Nanobody variants against a bacterial ribosome-associated protein

The target is a bacterial ribosome-associated protein, or possibly one domain of it, with the sequence: MTNRDDHAATTSDAPAHAESLPLRDDMIRLGQALKLAALVDDGAMAREVIEAGEVTVNGQVRTQRGAQLRDGDVVEFAGEAFVVAASRA

The starting nanobody (VHH), numbered sequentially rather than by an antibody scheme, is: QLQLVESGGGLVQAGGSLRLSCTASGSAEHMGWFRQGPGKEREFVAYINWDASIIYYADSVKGRFTISRDNAKNTLYLQMNSLKSEDTAVYYCAAAGGGILGRLVWGKGTRVTVSS

Predicted complex (target, then binder):
């Protein structure tokens, strides 16, 4: 049955950020989301593509790298789409 | 891997209505519809979470399209009313599991053609 589905890593932990970033608000900024999704290599690239209008959130272009994303926000860039589930409080 | 199969596409006259369905092979927390018109990039249409407490629509379809889901059947719907020629596109079902950032997986698409 299982061919260890590639999306099955849906749970468990998000441990990579425990030391330097308290996830107190359970939210993520747009530039961080692009980096986490491995769509850009670093913050400078994230800023460049966002400010160029290449990224949409819920179908609307967002040009601010610091835009806060909330639970259910759908981010689209470079033919890829992700949904944010940052809130669980 | 989660599998998504769309149905309900077809040819419809402008002003008409059509309902799309998407059956998923299992439960998905996040589901949505995207579309790709002739010569255009794929674009967001609508999103719904598990309990329908969060729903988003693209501005171009607000008031005309309604997204809904039946979790007992793992089925997503898109009711499309007041159809316009610009709604002509291949419509794709999309879904993701839970987690902080879920990559969407896609169905094969169902074609909708709106004729004048």
């Amino acid at each position: 049955m299982t061919n260890r589905d590639d999306h099955a890593a849906t749970t468990s932990d998000a441990p990579a950020h425990a030391e330097s970033l308290p996830l107190r608000d359970d939210m993520i900024r747009l530039g961080q989301a692009l980096k986490l999704a491995a769509l850009v290599d670093d913050g400078a690239m994230a800023r460049e593509v966002i400010e160029a209008g290449e990224v949409t959130v819920n179908g609307q272009v967002r040009t601010q790298r610091g835009a806060q994303l909330r639970d259910g926000d759908v981010v689209e860039f470079a033919g890829e789409a992700f949904v944010v589930a940052a809130s669980r409080a | 891997q989660l599998q998504l199969v769309e149905s309900g596409g077809g040819l419809v006259q402008a002003g008409g209505s059509l309902r799309l369905s998407c059956t998923a092979s299992g439960s998905a927390e996040h589901m949505g519809w995207f579309r790709q018109g002739p010569g255009k990039e794929r674009e967001f249409v609508a999103y719904i979470n598990w309990d329908a407490s969060i729903i988003y629509y693209a501005d171009s379809v607000k008031g005309r399209f309604t997204i809904s889901r039946d979790n007992a059947k793992n089925t997503l719907y898109l009711q499309m009313n007041s159809l316009k020629s610009e709604d002509t596109a291949v419509y794709y079902c999309a879904a993701a599991g839970g987690g902080i950032l879920g990559r969407l997986v896609w169905g094969k698409g169902t074609r909708v053609t709106v004729s004048s």

All structures and effects on binding described here come from computation, and none has been measured.

The first step is H30→T in the binder, where the histidine rests against target V83. The swap is predicted to be deleterious. The variant cannot be placed on the target reliably, so the threonine has no contacts to report. A plausible reason is that its short, branched side chain cannot cover V83 as the imidazole ring does. The starting design remains the parent sequence.

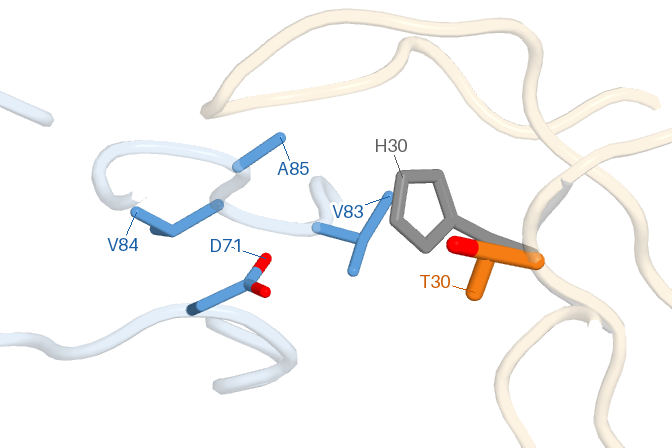
H30→T laid onto the earlier pose near target D71, V83, V84 and A85, with the old side chain in gray, the new one in orange and target residues in blue. In every panel, a dashed line is a polar contact in that particular model; only those that persist from model to model count as bonds in the text.

Next comes L104→F. Binder L104 lies against target A81 and shares a backbone hydrogen bond with it. The predicted effect is strongly positive. The phenylalanine keeps both interactions and also reaches target V74, F82 and V83. The pose shifts, bringing binder D59 against target Q60 and letting binder F44 and R103 form hydrogen bonds with target E76 and A37, respectively. The broad ring probably covers the hydrophobic face of the target's strands more fully than leucine does. F104 enters the parent sequence.

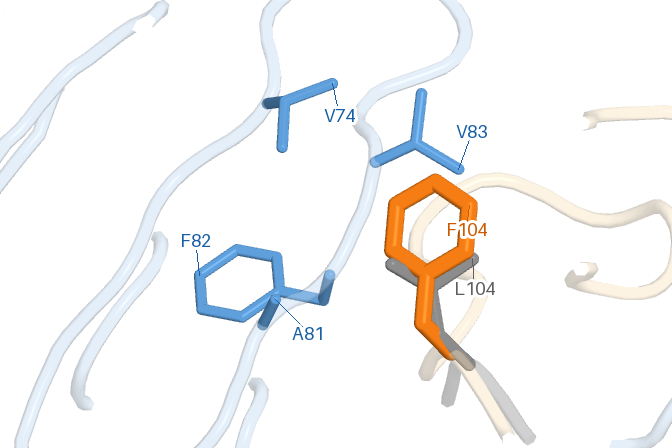
L104→F, with the old binder laid onto the new pose, beside target V74, A81, F82 and V83.

Binder G102, which pairs with target V83 through a backbone hydrogen bond, is then changed by G102→F. This variant is expected to be a much weaker binder. The hydrogen bond survives and the ring meets target V83 and A85, but binder I100 loses its backbone bond to A85, and binder D59 leaves target Q60. A bulky side chain here may distort the binder loop where it runs along the target strand. Glycine is retained.

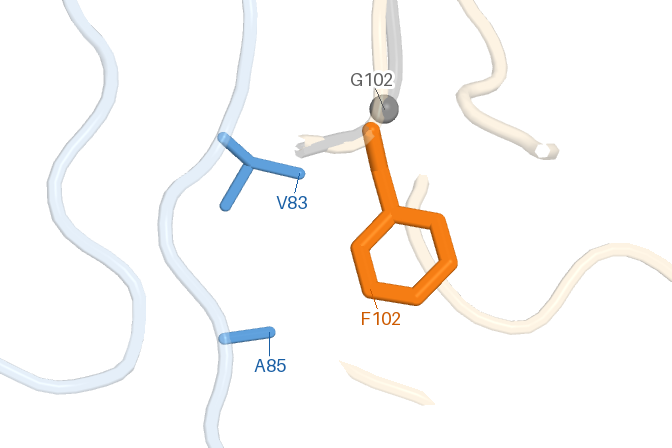
G102→F beside target V83 and A85.

The swap L101→F alters a binder residue that sits among target L36 and A37, in a helix, and F82 and V84, in a strand. It is predicted to impair binding severely. The phenylalanine touches the same residues, although the pose shifts, so the contacts alone do not explain the result. The space between helix and strand may be too tight to accept a rigid aromatic ring without displacing the binder. The parent sequence is unchanged.

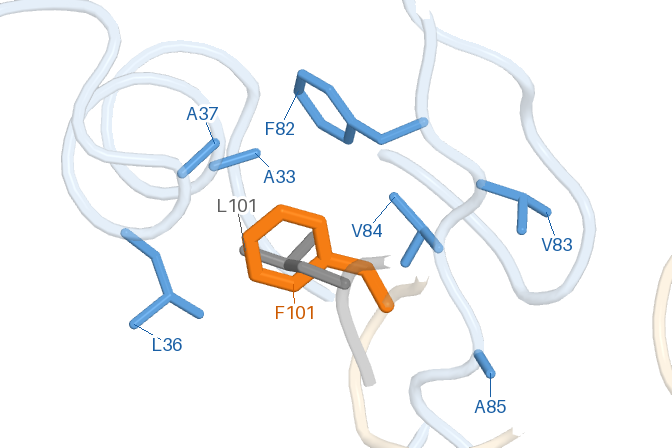
L101→F among target A33, L36, A37, F82, V83, V84 and A85.

In S53→T, the binder serine being replaced has no persistent contact with the target. The swap is predicted to be neutral. Threonine likewise finds no lasting partner, which suggests that its added methyl group lies outside the interface. The swap is not carried forward.

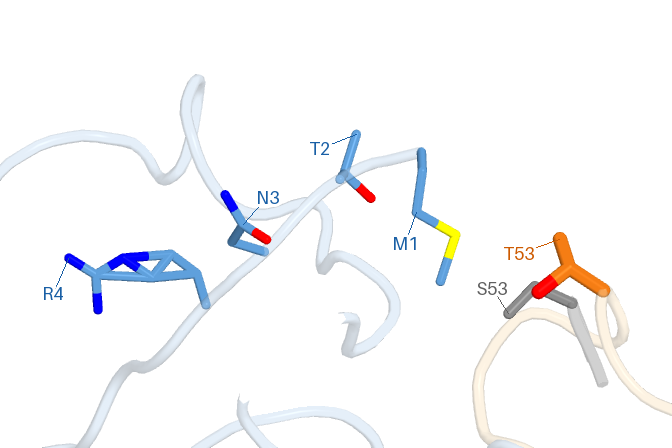
S53→T with target M1, T2, N3 and R4.

The next step, F104→M, replaces the binder ring that spans target V74, A81, F82 and V83. Its predicted effect is negative. Methionine keeps the backbone bond to A81 but lies against only A81 and V83. As the pose shifts, binder R103 gains contact with target F82, while the links from binder F44, D59 and R103 to target E76, Q60 and A37, respectively, disappear. Those links had arrived with F104, so the site appears to prefer a flat aromatic surface to the aliphatic chains of leucine and methionine. F104 stays.

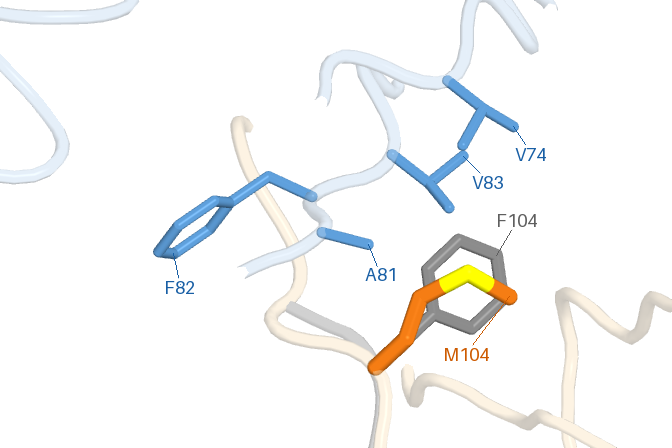
F104→M against target V74, A81, F82 and V83.

Binder R103 forms a salt bridge with target E80 and a hydrogen bond to the backbone of target A37, and the swap here is R103→G. It is predicted to be strongly deleterious, and the model yields no dependable arrangement of the complex. Glycine has no side chain to pair with the acidic E80, and it may also make the loop more flexible. Either could contribute, and the parent sequence keeps its arginine.

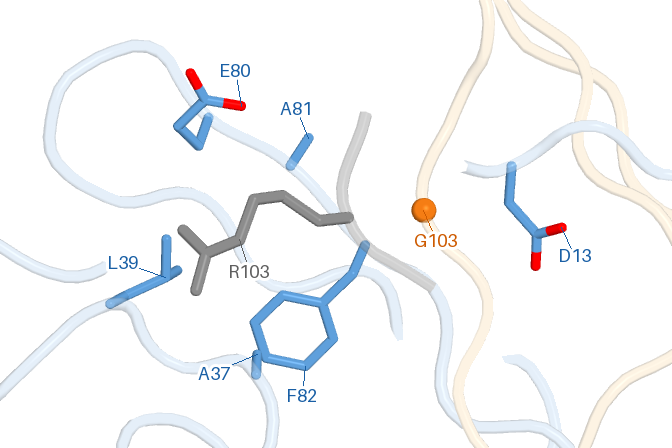
R103→G with target D13, A37, L39, E80, A81 and F82.

With S53→Q, the series returns to the binder serine that lacks a stable target partner. Predicted binding is essentially unchanged. Glutamine is longer and can both donate and accept hydrogen bonds, yet it settles on no target residue, presumably because no well-ordered partner is within reach. S53 is kept.

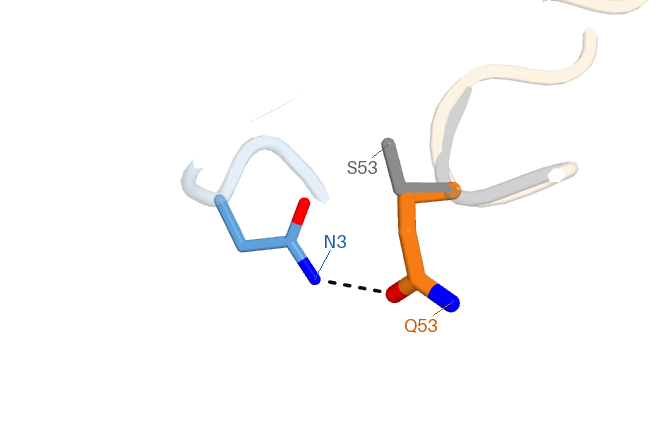
S53→Q, with the old binder laid onto the new pose, near target N3.

The step L101→V changes the binder leucine lodged between target L36 and A37 on one side and F82 and V84 on the other. It is predicted to improve binding. Valine retains L36, A37 and F82 and exchanges V84 for A33 of the target helix. Binder R103 now also leans on A37, while binder D59 no longer rests against target Q60. The shorter hydrophobic side chain probably lets the loop sit closer to the helix, which would fit the result for phenylalanine. The parent sequence now carries L101→V/L104→F.

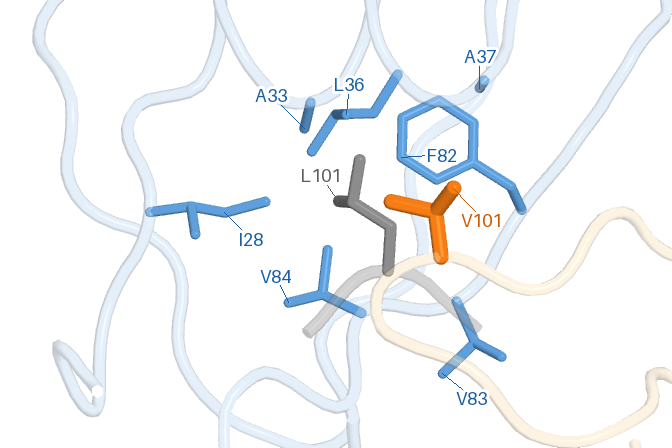
L101→V among target I28, A33, L36, A37, F82, V83 and V84.

On this background, G102→F is applied again to the binder glycine whose backbone bonds to target V83. The predicted effect is strongly negative. The backbone bond persists, but the ring adds no packing, and binder V101 and R103 lose their close fit against target A33 and A37, respectively. In both backgrounds the ring disturbs neighbouring contacts, suggesting that the loop relies on the small size or backbone freedom of glycine. The swap is dropped.

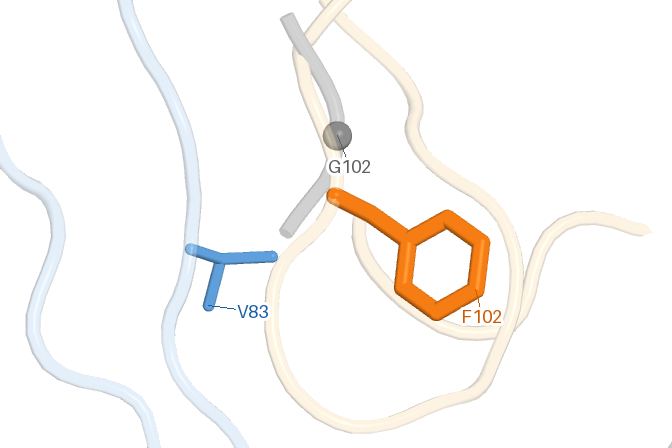
G102→F beside target V83.

The swap E29→Q acts on a binder glutamate that forms a salt bridge with target R88. The variant is expected to bind about as well as the parent sequence. The uncharged glutamine makes no lasting target contact, so the salt bridge seems to contribute little. That would be reasonable for a charge pair near the end of the target chain, where mobility and competition from water can offset the attraction. E29 remains.

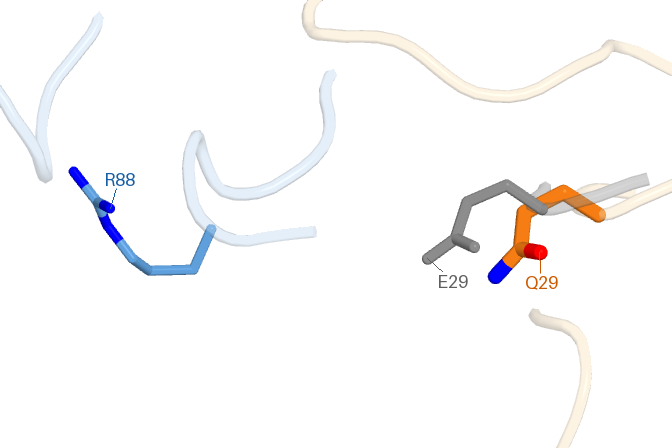
E29→Q near target R88.

Binder A96 only grazes target V83, and the next step is A96→Y. This is predicted to impair binding greatly. No trustworthy pose emerges, leaving the contacts of the tyrosine unknown. The position lies at the base of the long CDR3 loop, where a large ring might crowd the binder residues that meet the target strand. Alanine stays in the parent sequence.

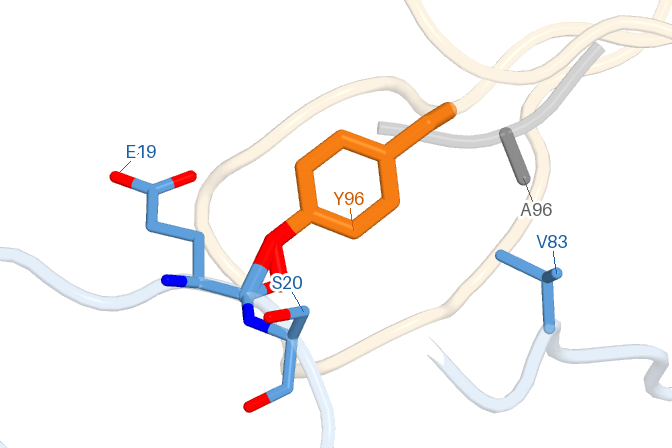
A96→Y with target E19, S20 and V83.

The swap S53→D places a negative charge at the binder serine that has no regular target contact. Its predicted effect is neutral. Aspartate does not engage the target consistently either. Together with threonine and glutamine, this suggests that the position tolerates polar side chains of varied size and charge. The parent sequence is left as it is.

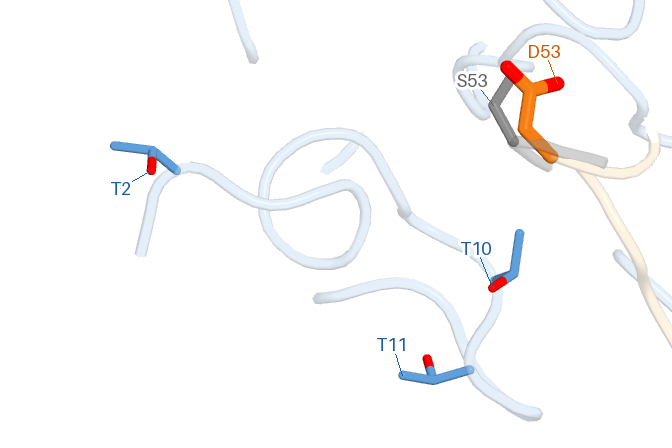
S53→D with target T2, T10 and T11.

In I54→H, the original binder isoleucine lies against D71 in a target loop. The variant is expected to be a weaker binder. Histidine touches D71 as well, and the contacts offer no clear explanation for the difference. An aliphatic side chain may simply fit this spot better than a more polar ring. I54 is retained.

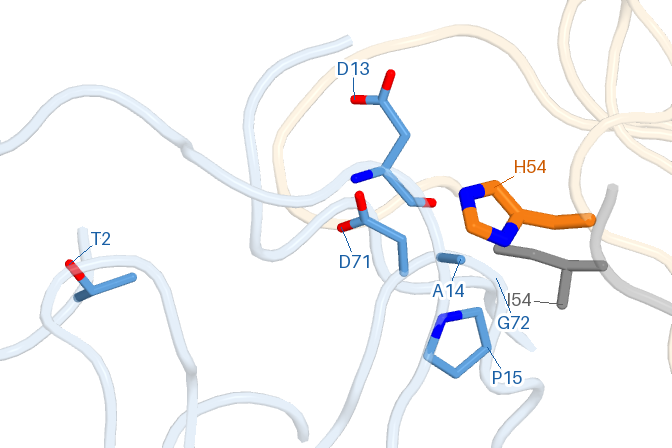
I54→H with target T2, D13, A14, P15, D71 and G72.

The step Y47→K replaces a binder tyrosine that covers target G72, V74 and V83. The swap is predicted to be deleterious. Lysine still meets G72 and V74 and adds a hydrogen bond to the G72 backbone, but it misses V83. Binder V101 and R103 also lose their packing against target A33 and A37. The new bond apparently does not make up for an aromatic ring lying across the target's valines, and Y47 is kept.

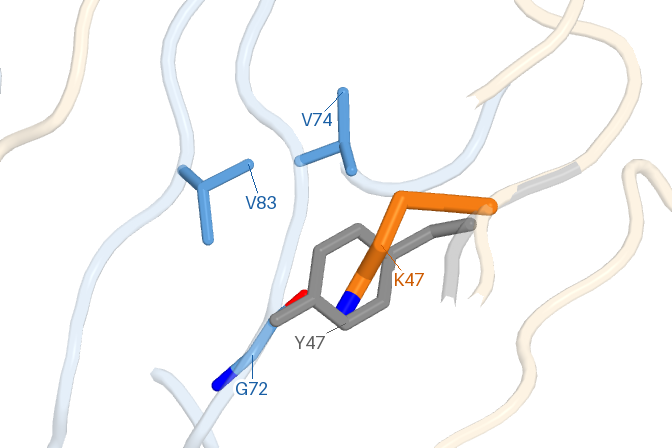
Y47→K against target G72, V74 and V83.

Binder V101, which contacts target A33, L36, A37 and F82, is then changed by V101→Y. The predicted effect is strongly negative. The pose shifts, the tyrosine touches only L36, and binder R103 no longer leans on A37. As with phenylalanine, the ring is probably too large for the space between the target's helix and strand. Valine is retained.

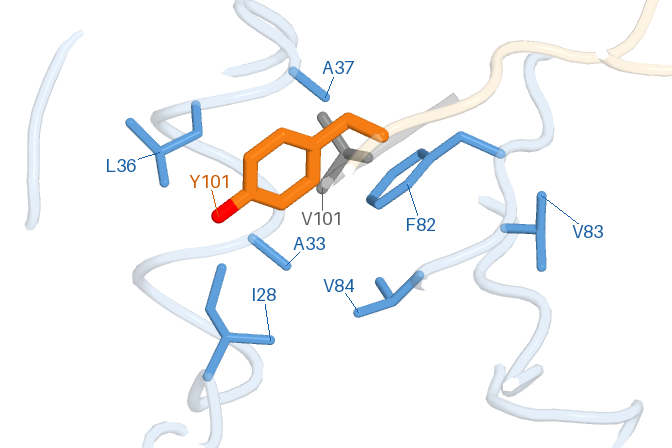
V101→Y among target I28, A33, L36, A37, F82, V83 and V84.

The best design of the series carries L101→V/L104→F. Its interface is modelled with confidence, and it is expected to be a much stronger binder than the starting design. Its sequence is: QLQLVESGGGLVQAGGSLRLSCTASGSAEHMGWFRQGPGKEREFVAYINWDASIIYYADSVKGRFTISRDNAKNTLYLQMNSLKSEDTAVYYCAAAGGGIVGRFVWGKGTRVTVSS

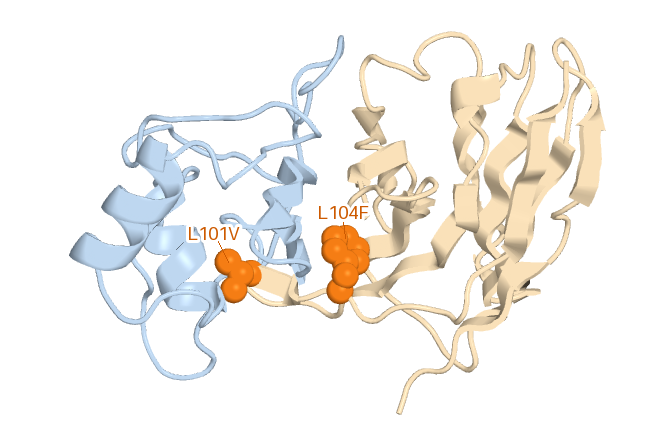
The whole final complex, with the target in pale blue, the binder in pale orange and the side chains of L101→V/L104→F as orange spheres.

For this target, the predictions favor a binder loop that runs alongside target residues A81 to A85, with the backbones of binder I100, G102 and F104 bonded to target A85, V83 and A81. Side-chain size along that loop has to match the local surface. Position 104 does best with phenylalanine spread over target V74, A81, F82 and V83, whereas position 101 does best with a compact valine against the target helix. Glycine is favored at 102, and arginine at 103, where it reaches target E80 and A37. Around this core, the predictions prefer binder Y47 across the target's valines, H30 against target V83, I54 against target D71 and a small residue at 96.

The changes most clearly disfavored are aromatic rings at binder positions 96, 101 and 102 and removal of the R103 side chain. Polar swaps at binder position 53 and neutralizing binder E29 make little predicted difference.